The target is an acetyltransferase (GNAT) family protein from Micromonosporaceae.

Target sequence: MHVDVEKVLTGTRREEAWHLYTTAFEELRYAAVQRHLMHRGEFDEVLADDRVEKYVSLTSDGRLAGLSTFTNDLDAMPLISPDYFAHRWPDRYAERRIWYLGFVAIAADQRRSGVFEALIEKMWRVVRANAGIAALDLCARNESRQLDAAITRTLTALTPDVVATRLDTQAFWSWELPTAS

Starting nanobody, numbered sequentially along the chain: EVQLVESGGGVVQPGGSLRLSCAASGFTFEYILMYWYRQAAGIERELIASITNTGRPYYVDSVKGRFTISRDNSENTMYLQMNSLRAEDTGLYYCAKINPDGIGPHRPLSEDSLVWGQGTLVTVSS

Backbone model:
């Protein structure tokens, strides 16, 4: 399984990436309160932002099998607080050894092919080599599907001493008047 | 057997230029973030620039626009091009990388978290 790291995606690959992304995350439009699905313009900006590396896996016939985004410039992640990480891990933050994973999208026909593990391994390789930290956010649905556990199993197989920590949560509430029956 | 060997220091007039090199061996250079630090007399070492494994630079404000960090992964070498040098740039310049030994989930990071070269002296004086 081969994974390429690109600073920018353009042209046909960018179009392919958009279709993969929207297909992979369409379910979350209706299953999560927090908006996770970027609009096209936002997605294009991420693919053009050289602070954010694109990890690309292709099938044998050259189709996009998987895509992830990864950065050690936390200012490139508009919805997280870099100050949280600077306070919690000041040395790693100052040395730019904290990475944030934006998303991982896997083609539906590649879910059991090892593409997910290959992407995780390639990203983890740079983090491990630098004694760093990798972080991401998961919605409640992805936690209920044990995505955190799947990542932890993959990382533990690569680095038995890895420490997984749940850093934060956000709760969404509503108040409604009952309807008459 | 990790080695970092700096070279290229010397004496230069204000406004001048120098190019520093850091030759690396004993580790897989292509995955490692690399750093330049400097130390003025009587002061702790300070980070001045870093470069990712893919070549993306970072600079502190005091050197931004004047210094350029680069790397050649095929030659296991990092560079620092220093232009528009000032008297306050005088000091020992060190290249550095993370020290993976003794770093892990059961040991906190400390000031010994980096491996250093021996340094190369830069003197900016008239």
């Amino acid at each position: 399984m081969h994974v390429d790291v690109e600073k920018v995606l353009t042209g046909t690959r960018r179009e392919e990436a958009w279709h993969l992304y929207t297909t992979a995350f369409e379910e979350l439009r209706y299953a999560a309160v927090q908006r996770h699905l970027m609009h096209r313009g936002e997605f294009d900006e991420v693919l053009a932002d050289d602070r954010v590396e694109k990890y690309v896996s292709l099938t044998s016939d050259g189709r996009l099998a998987g895509l992830s985004t990864f950065t050690n410039d936390l200012d490139a992640m508009p919805l997280i607080s870099p100050d949280y990480f600077a306070h919690r891990w000041p040395d790693r933050y100052a040395e730019r050894r904290i990475w944030y994973l934006g998303f991982v999208a896997i083609a539906a026909d590649q879910r059991r092919s090892g593409v997910f593990e290959a992407l995780i391994e390639k990203m983890w390789r740079v983090v491990r080599a630098n004694a760093g930290i990798a972080a991401l956010d998961l919605c409640a649905r992805n936690e209920s599907r044990q995505l955190d556990a799947a990542i932890t199993r993959t990382l533990t197989a690569l680095t038995p001493d890895v420490v997984a920590t749940r850093l934060d949560t956000q709760a969404f509430w509503s108040w409604e008047l009952p309807t008459a029956s | 057997e990790v080695q970092l060997v700096e070279s290229g220091g010397g004496v230069v007039q204000p406004g001048g230029s120098l190019r520093l090199s850091c030759a690396a061996s004993g580790f897989t250079f292509e995955y490692i973030l690399m750093y330049w630090y400097r130390q003025a007399a009587g002061i702790e070492r300070e980070l001045i620039a870093s470069i990712t494994n893919t070549g993306r630079p970072y600079y502190v404000d005091s050197v931004k626009g004047r210094f350029t960090i680069s790397r050649d992964n095929s030659e296991n070498t990092m560079y620092l091009q220093m232009n528009s040098l000032r008297a306050e740039d005088t000091g020992l310049y060190y290249c550095a990388k993370i020290n993976p030994d003794g770093i892990g989930p059961h040991r906190p990071l400390s000031e010994d978290s980096l491996v250093w070269g021996q340094g190369t002296l830069v003197t900016v004086s008239s």

All structures and changes in binding described here were predicted, not measured.

Round 1 introduced G55I in the binder's CDR2, and predicted binding was weaker. The glycine had only grazed target K7, and the isoleucine variant could not be placed reliably on the target. A branched side chain may have suited this loop poorly. The starting design remained the running best.

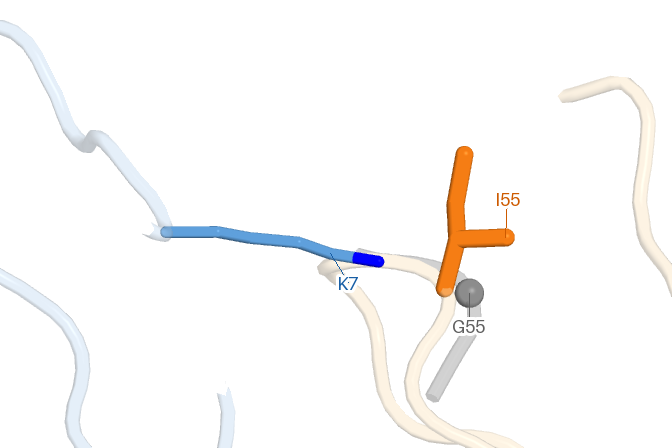
G55I beside target K7, with the old side chain in gray, the new one in orange and target residues in blue. The close-ups each come from a single predicted structure, whose polar contacts are dashed; a bond that most other predictions lack is treated as absent in the text.

In round 2, the CDR3 mutation S113G left predicted binding essentially unchanged. Neither serine nor glycine held a steady contact with the target here. Binder Y37 gained a hydrogen bond to target E95 without evident benefit, and the mutation was dropped.

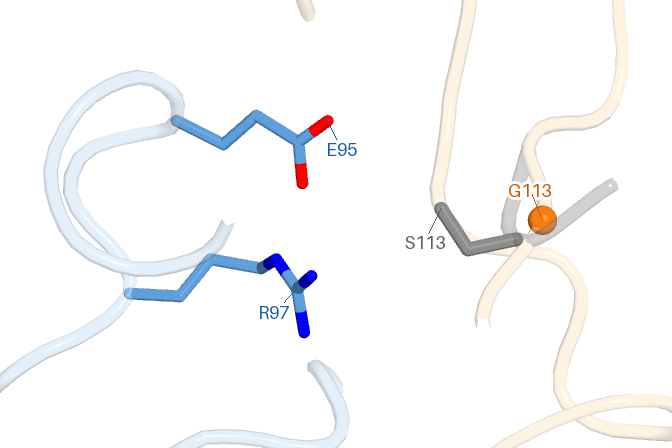
S113G with target E95 and R97.

Round 3 tested I98P in CDR3, which made predicted binding much stronger. Proline rested against target R97 and N130, as isoleucine had. Elsewhere, binder S113 gained a hydrogen bond to target E95 and a backbone hydrogen bond to target R97, binder I103 met target R92, and binder R56 no longer lay near the like charge of target R96. Proline restricts the backbone, so it may have held CDR3 in a better-fitting shape. This variant became the running best.

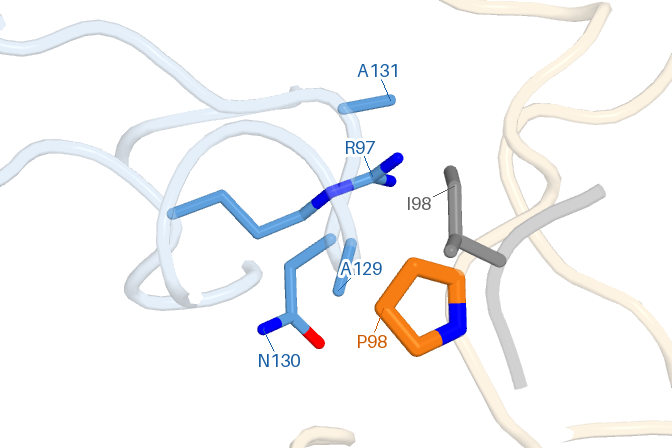
I98P with target R97, A129, N130 and A131.

With T28D in CDR1, round 4 left predicted binding about the same. Neither residue engaged the target steadily. Binder Y58 picked up packing and a hydrogen bond with target D73, but the mutation was not kept.

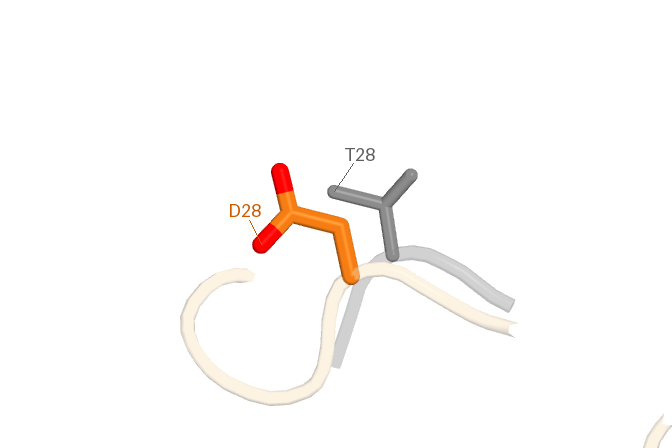
T28D, with no target residue near enough to draw.

The mutation in round 5, S113W, was expected to reduce affinity greatly. Tryptophan lay against target D91, E95 and R97 but gave up serine's hydrogen bonds to the latter two. Target R92 also lost its contact with binder I103 and gained a like-charged neighbor in binder R107. Bulk seemed a poor substitute for hydrogen bonding on this charged patch, and serine stayed.

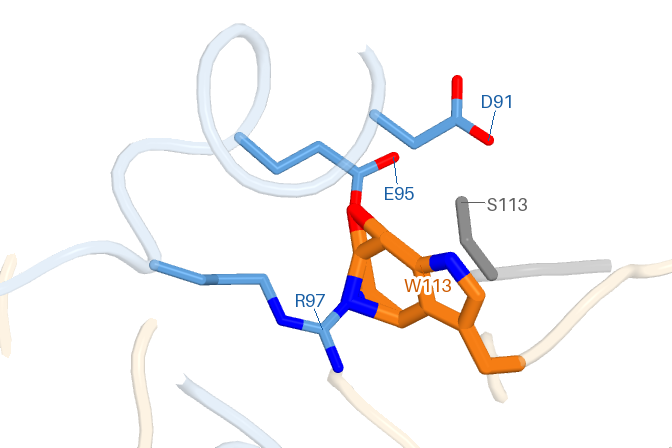
S113W with target D91, E95 and R97.

Round 6 made Y35E in CDR1, and predicted binding was far weaker. Tyrosine had packed against target E95 and hydrogen-bonded to its backbone. The variant gave no dependable model of the complex and was discarded. Glutamate lacks both the ring and the hydroxyl donor, and may also have repelled target E95.

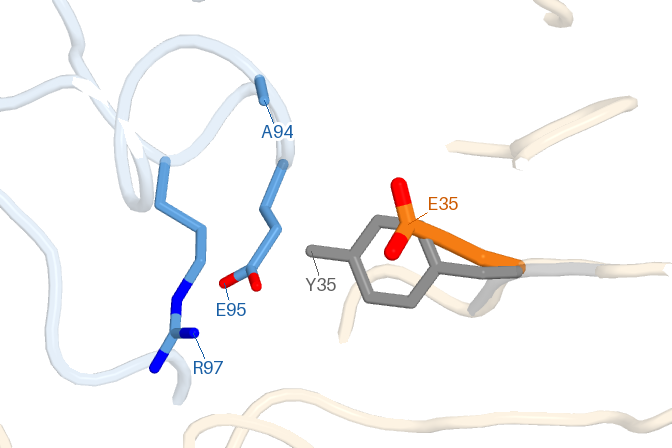
Y35E laid onto the earlier design's pose, with target A94, E95 and R97.

Round 7 combined L33Y/Y35K in CDR1 and sharply reduced predicted binding. Binder L33 had nestled against target R97, W99 and N130, with a backbone hydrogen bond to the last, while binder Y35 had held target E95. The variant's placement was uncertain, and neither mutation could be blamed alone. Both were dropped.

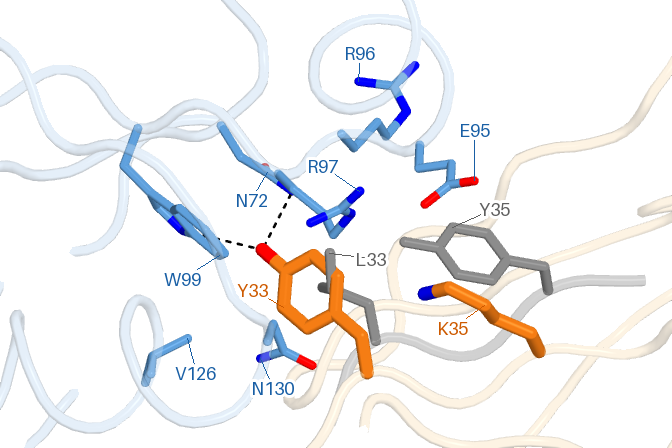
L33Y/Y35K with target residues including E95, R97, W99 and N130.

In round 8, Y58W/L114N, spanning CDR2 and CDR3, weakened predicted binding. Tryptophan kept tyrosine's packing against target R96, while asparagine traded leucine's packing against target E95 for hydrogen bonds to target E95 and R97. Binder Y35 and Y37 also gained hydrogen bonds. However, binder S113 lost its bond to target E95, binder I103 left target R92, and binder R56 lost a salt bridge to target D50 while approaching target R96. The losses apparently outweighed the gains, and the pair was set aside.

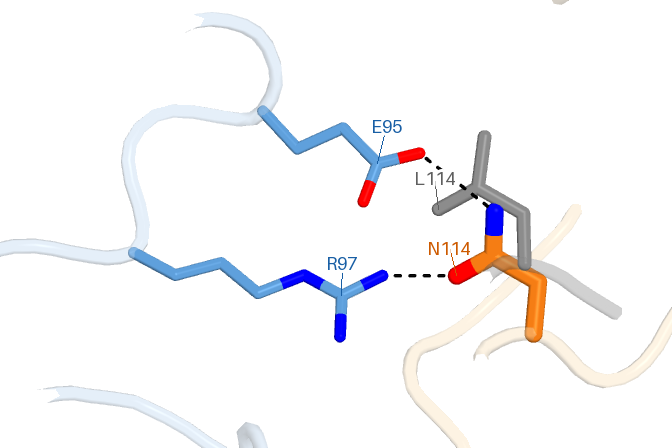
L114N with target E95 and R97.

Round 9 tried L33R, for which predicted binding was much weaker. No reliable arrangement of the complex emerged. Leucine had fitted among target R97, W99 and N130, where a longer, positively charged side chain would plausibly be crowded and repelled by the target's arginine. Leucine was retained.

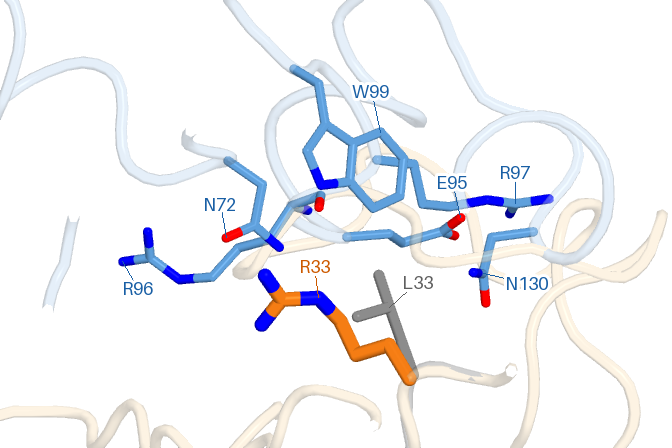
L33R laid onto the earlier design's pose, with target residues including R96, R97, W99 and N130.

After I32T in round 10, predicted binding was practically unchanged. This CDR1 isoleucine had packed against target A129, whereas threonine only brushed target A129 and N130. That packing therefore seemed to contribute little. The running best stayed as it was.

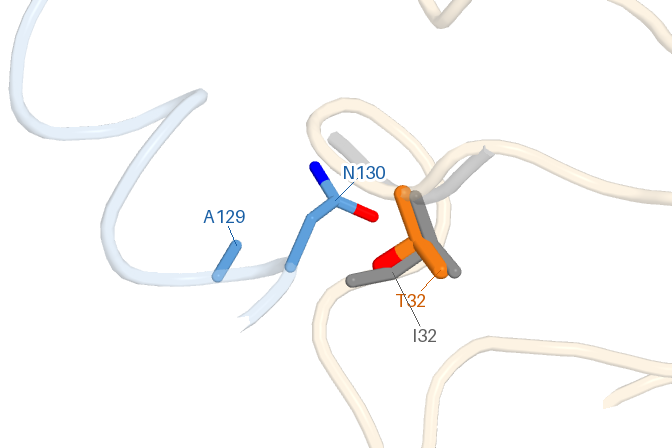
I32T with target A129 and N130.

Y35A, in round 11, was expected to reduce affinity severely and was not kept. Alanine could supply neither the ring nor the hydroxyl that had engaged target E95, and the binder's position became uncertain. Because alanine adds no charge, the result suggested that losing tyrosine was damaging in itself.

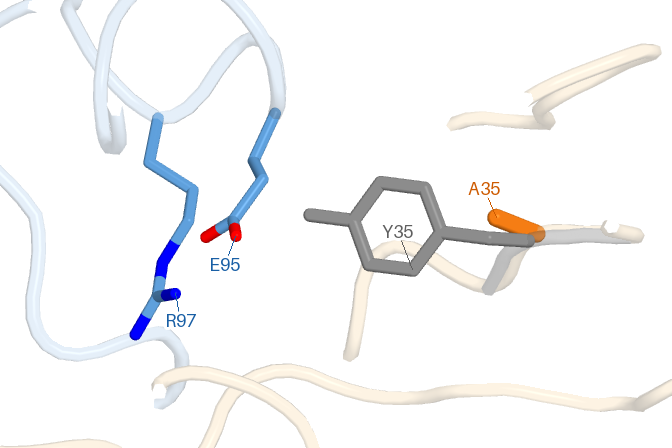
Y35A laid onto the earlier design's pose, with target E95 and R97.

Round 12 tested G55E, with no appreciable change in predicted binding. Like glycine, glutamate only skimmed target K7, forming no salt bridge despite its opposite charge. Among other shifts, binder R56 gained a hydrogen bond to target N72 and lost its salt bridge to target D50. Position 55 could evidently accept a side chain, but glycine was kept.

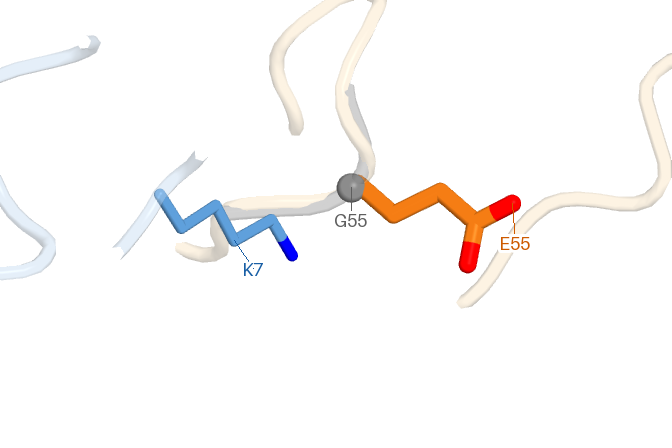
G55E beside target K7.

In round 13, the CDR2 mutation R56Y reduced predicted binding. Arginine had packed against target D50 and R51, forming a salt bridge with the first while facing the like charge of the second. Tyrosine kept the packing, lost both charge interactions and found no new partner, so the salt bridge may have gone uncompensated. It was not adopted.

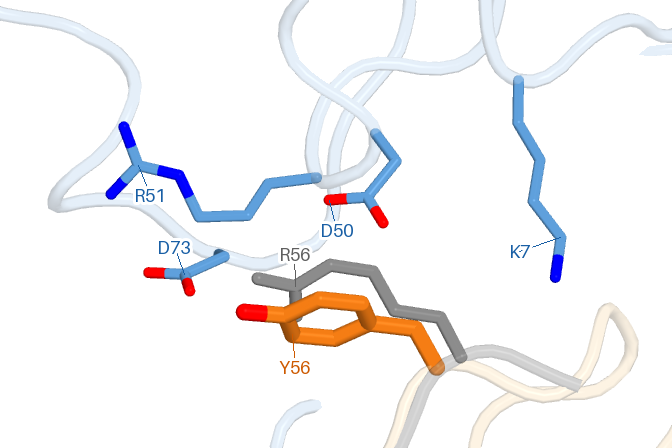
R56Y with target K7, D50, R51 and D73.

Round 14 made R56I, and predicted binding improved. Isoleucine also gave up both the salt bridge and the repulsion, but it packed against target K7 and E53 as well as D50 and R51. Since tyrosine had removed the charge too, this broader fit was the likelier explanation. R56I joined I98P in the running best.

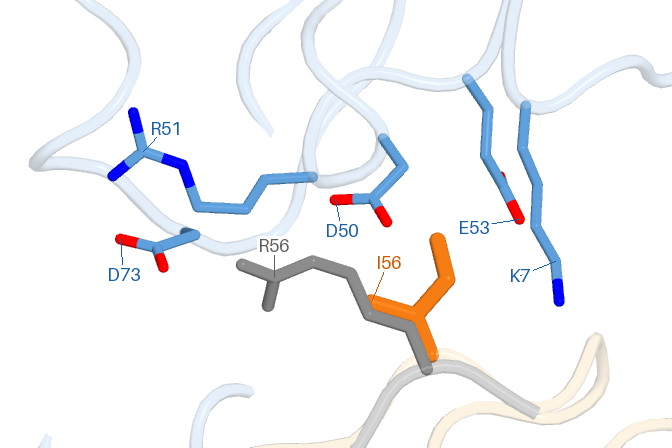
R56I with target K7, D50, R51, E53 and D73.

Round 15 paired P98Y/S113A, and predicted binding was far weaker. Tyrosine retained contact with target R97 and N130 and reached target A131, but alanine lost serine's hydrogen bonds. Binder L33 parted from target R97 and binder L114 from target E95, although binder T54 and P100 gained packing. Losing proline's rigidity, serine's bonds or both could have been responsible. Neither mutation was carried forward.

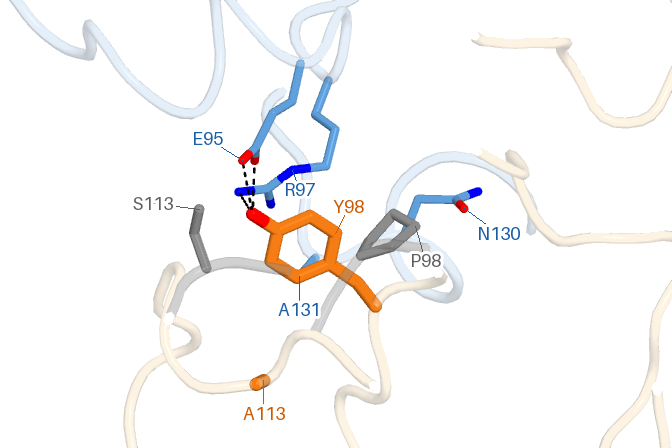
P98Y/S113A with target E95, R97, N130 and A131.

In round 16, T28D/I103G was expected to enhance affinity, and both mutations entered the running best. Position 28 still had no steady partner, and glycine in CDR3 gave up isoleucine's faint contact with target A131, so the contacts did not explain the gain. T28D had been neutral on an earlier design, which hinted at I103G, but that mutation was never tested alone.

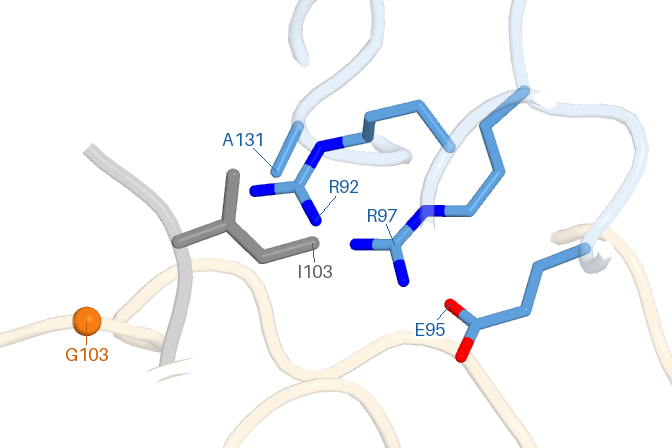
I103G with target R92, E95, R97 and A131.

Round 17 introduced L33M and left predicted binding about level. Methionine preserved the packing against target W99 and N130 and the backbone hydrogen bond to the latter, while exchanging target R97 for R96. A flexible hydrophobic residue of similar size seemed an adequate substitute, but leucine stayed.

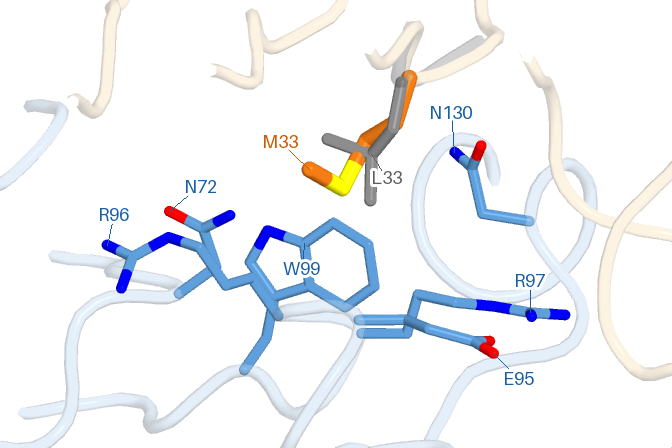
L33M with target residues including R96, R97, W99 and N130.

The best design overall carried T28D/R56I/I98P/I103G. Its interface was modelled with confidence, and its predicted binding was much stronger than that of the start.

Final sequence: EVQLVESGGGVVQPGGSLRLSCAASGFDFEYILMYWYRQAAGIERELIASITNTGIPYYVDSVKGRFTISRDNSENTMYLQMNSLRAEDTGLYYCAKPNPDGGGPHRPLSEDSLVWGQGTLVTVSS

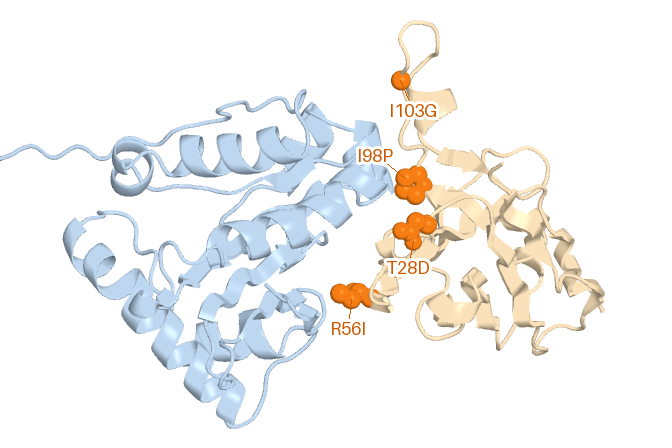
The whole final complex, with the target in pale blue, the binder in pale orange and side chains differing from the start as orange spheres.

Taken together, the predictions favored a CDR1 with tyrosine at 35, holding target E95, and a medium-sized hydrophobic residue at 33, against target W99 and N130. In CDR2 they favored isoleucine at 56, lying across target K7, R51 and E53. In CDR3 they favored proline at 98 against target R97 and N130, together with serine at 113 to hydrogen-bond to target E95 and R97. Binder D28 and G103 were favored as a pair, for unclear reasons. The final interface also included binder Y31 on target R125, binder T54 on target K7 and E53, binder Y58 on target R96 and binder L114 on target E95, though none of these was varied alone.

The predictions argued against replacing binder Y35, and against arginine at 33, isoleucine at 55, tyrosine at 56 and tryptophan at 113. On this highly charged surface, they tended to favor well-fitting side chains and preserved hydrogen bonds over added bulk or charge.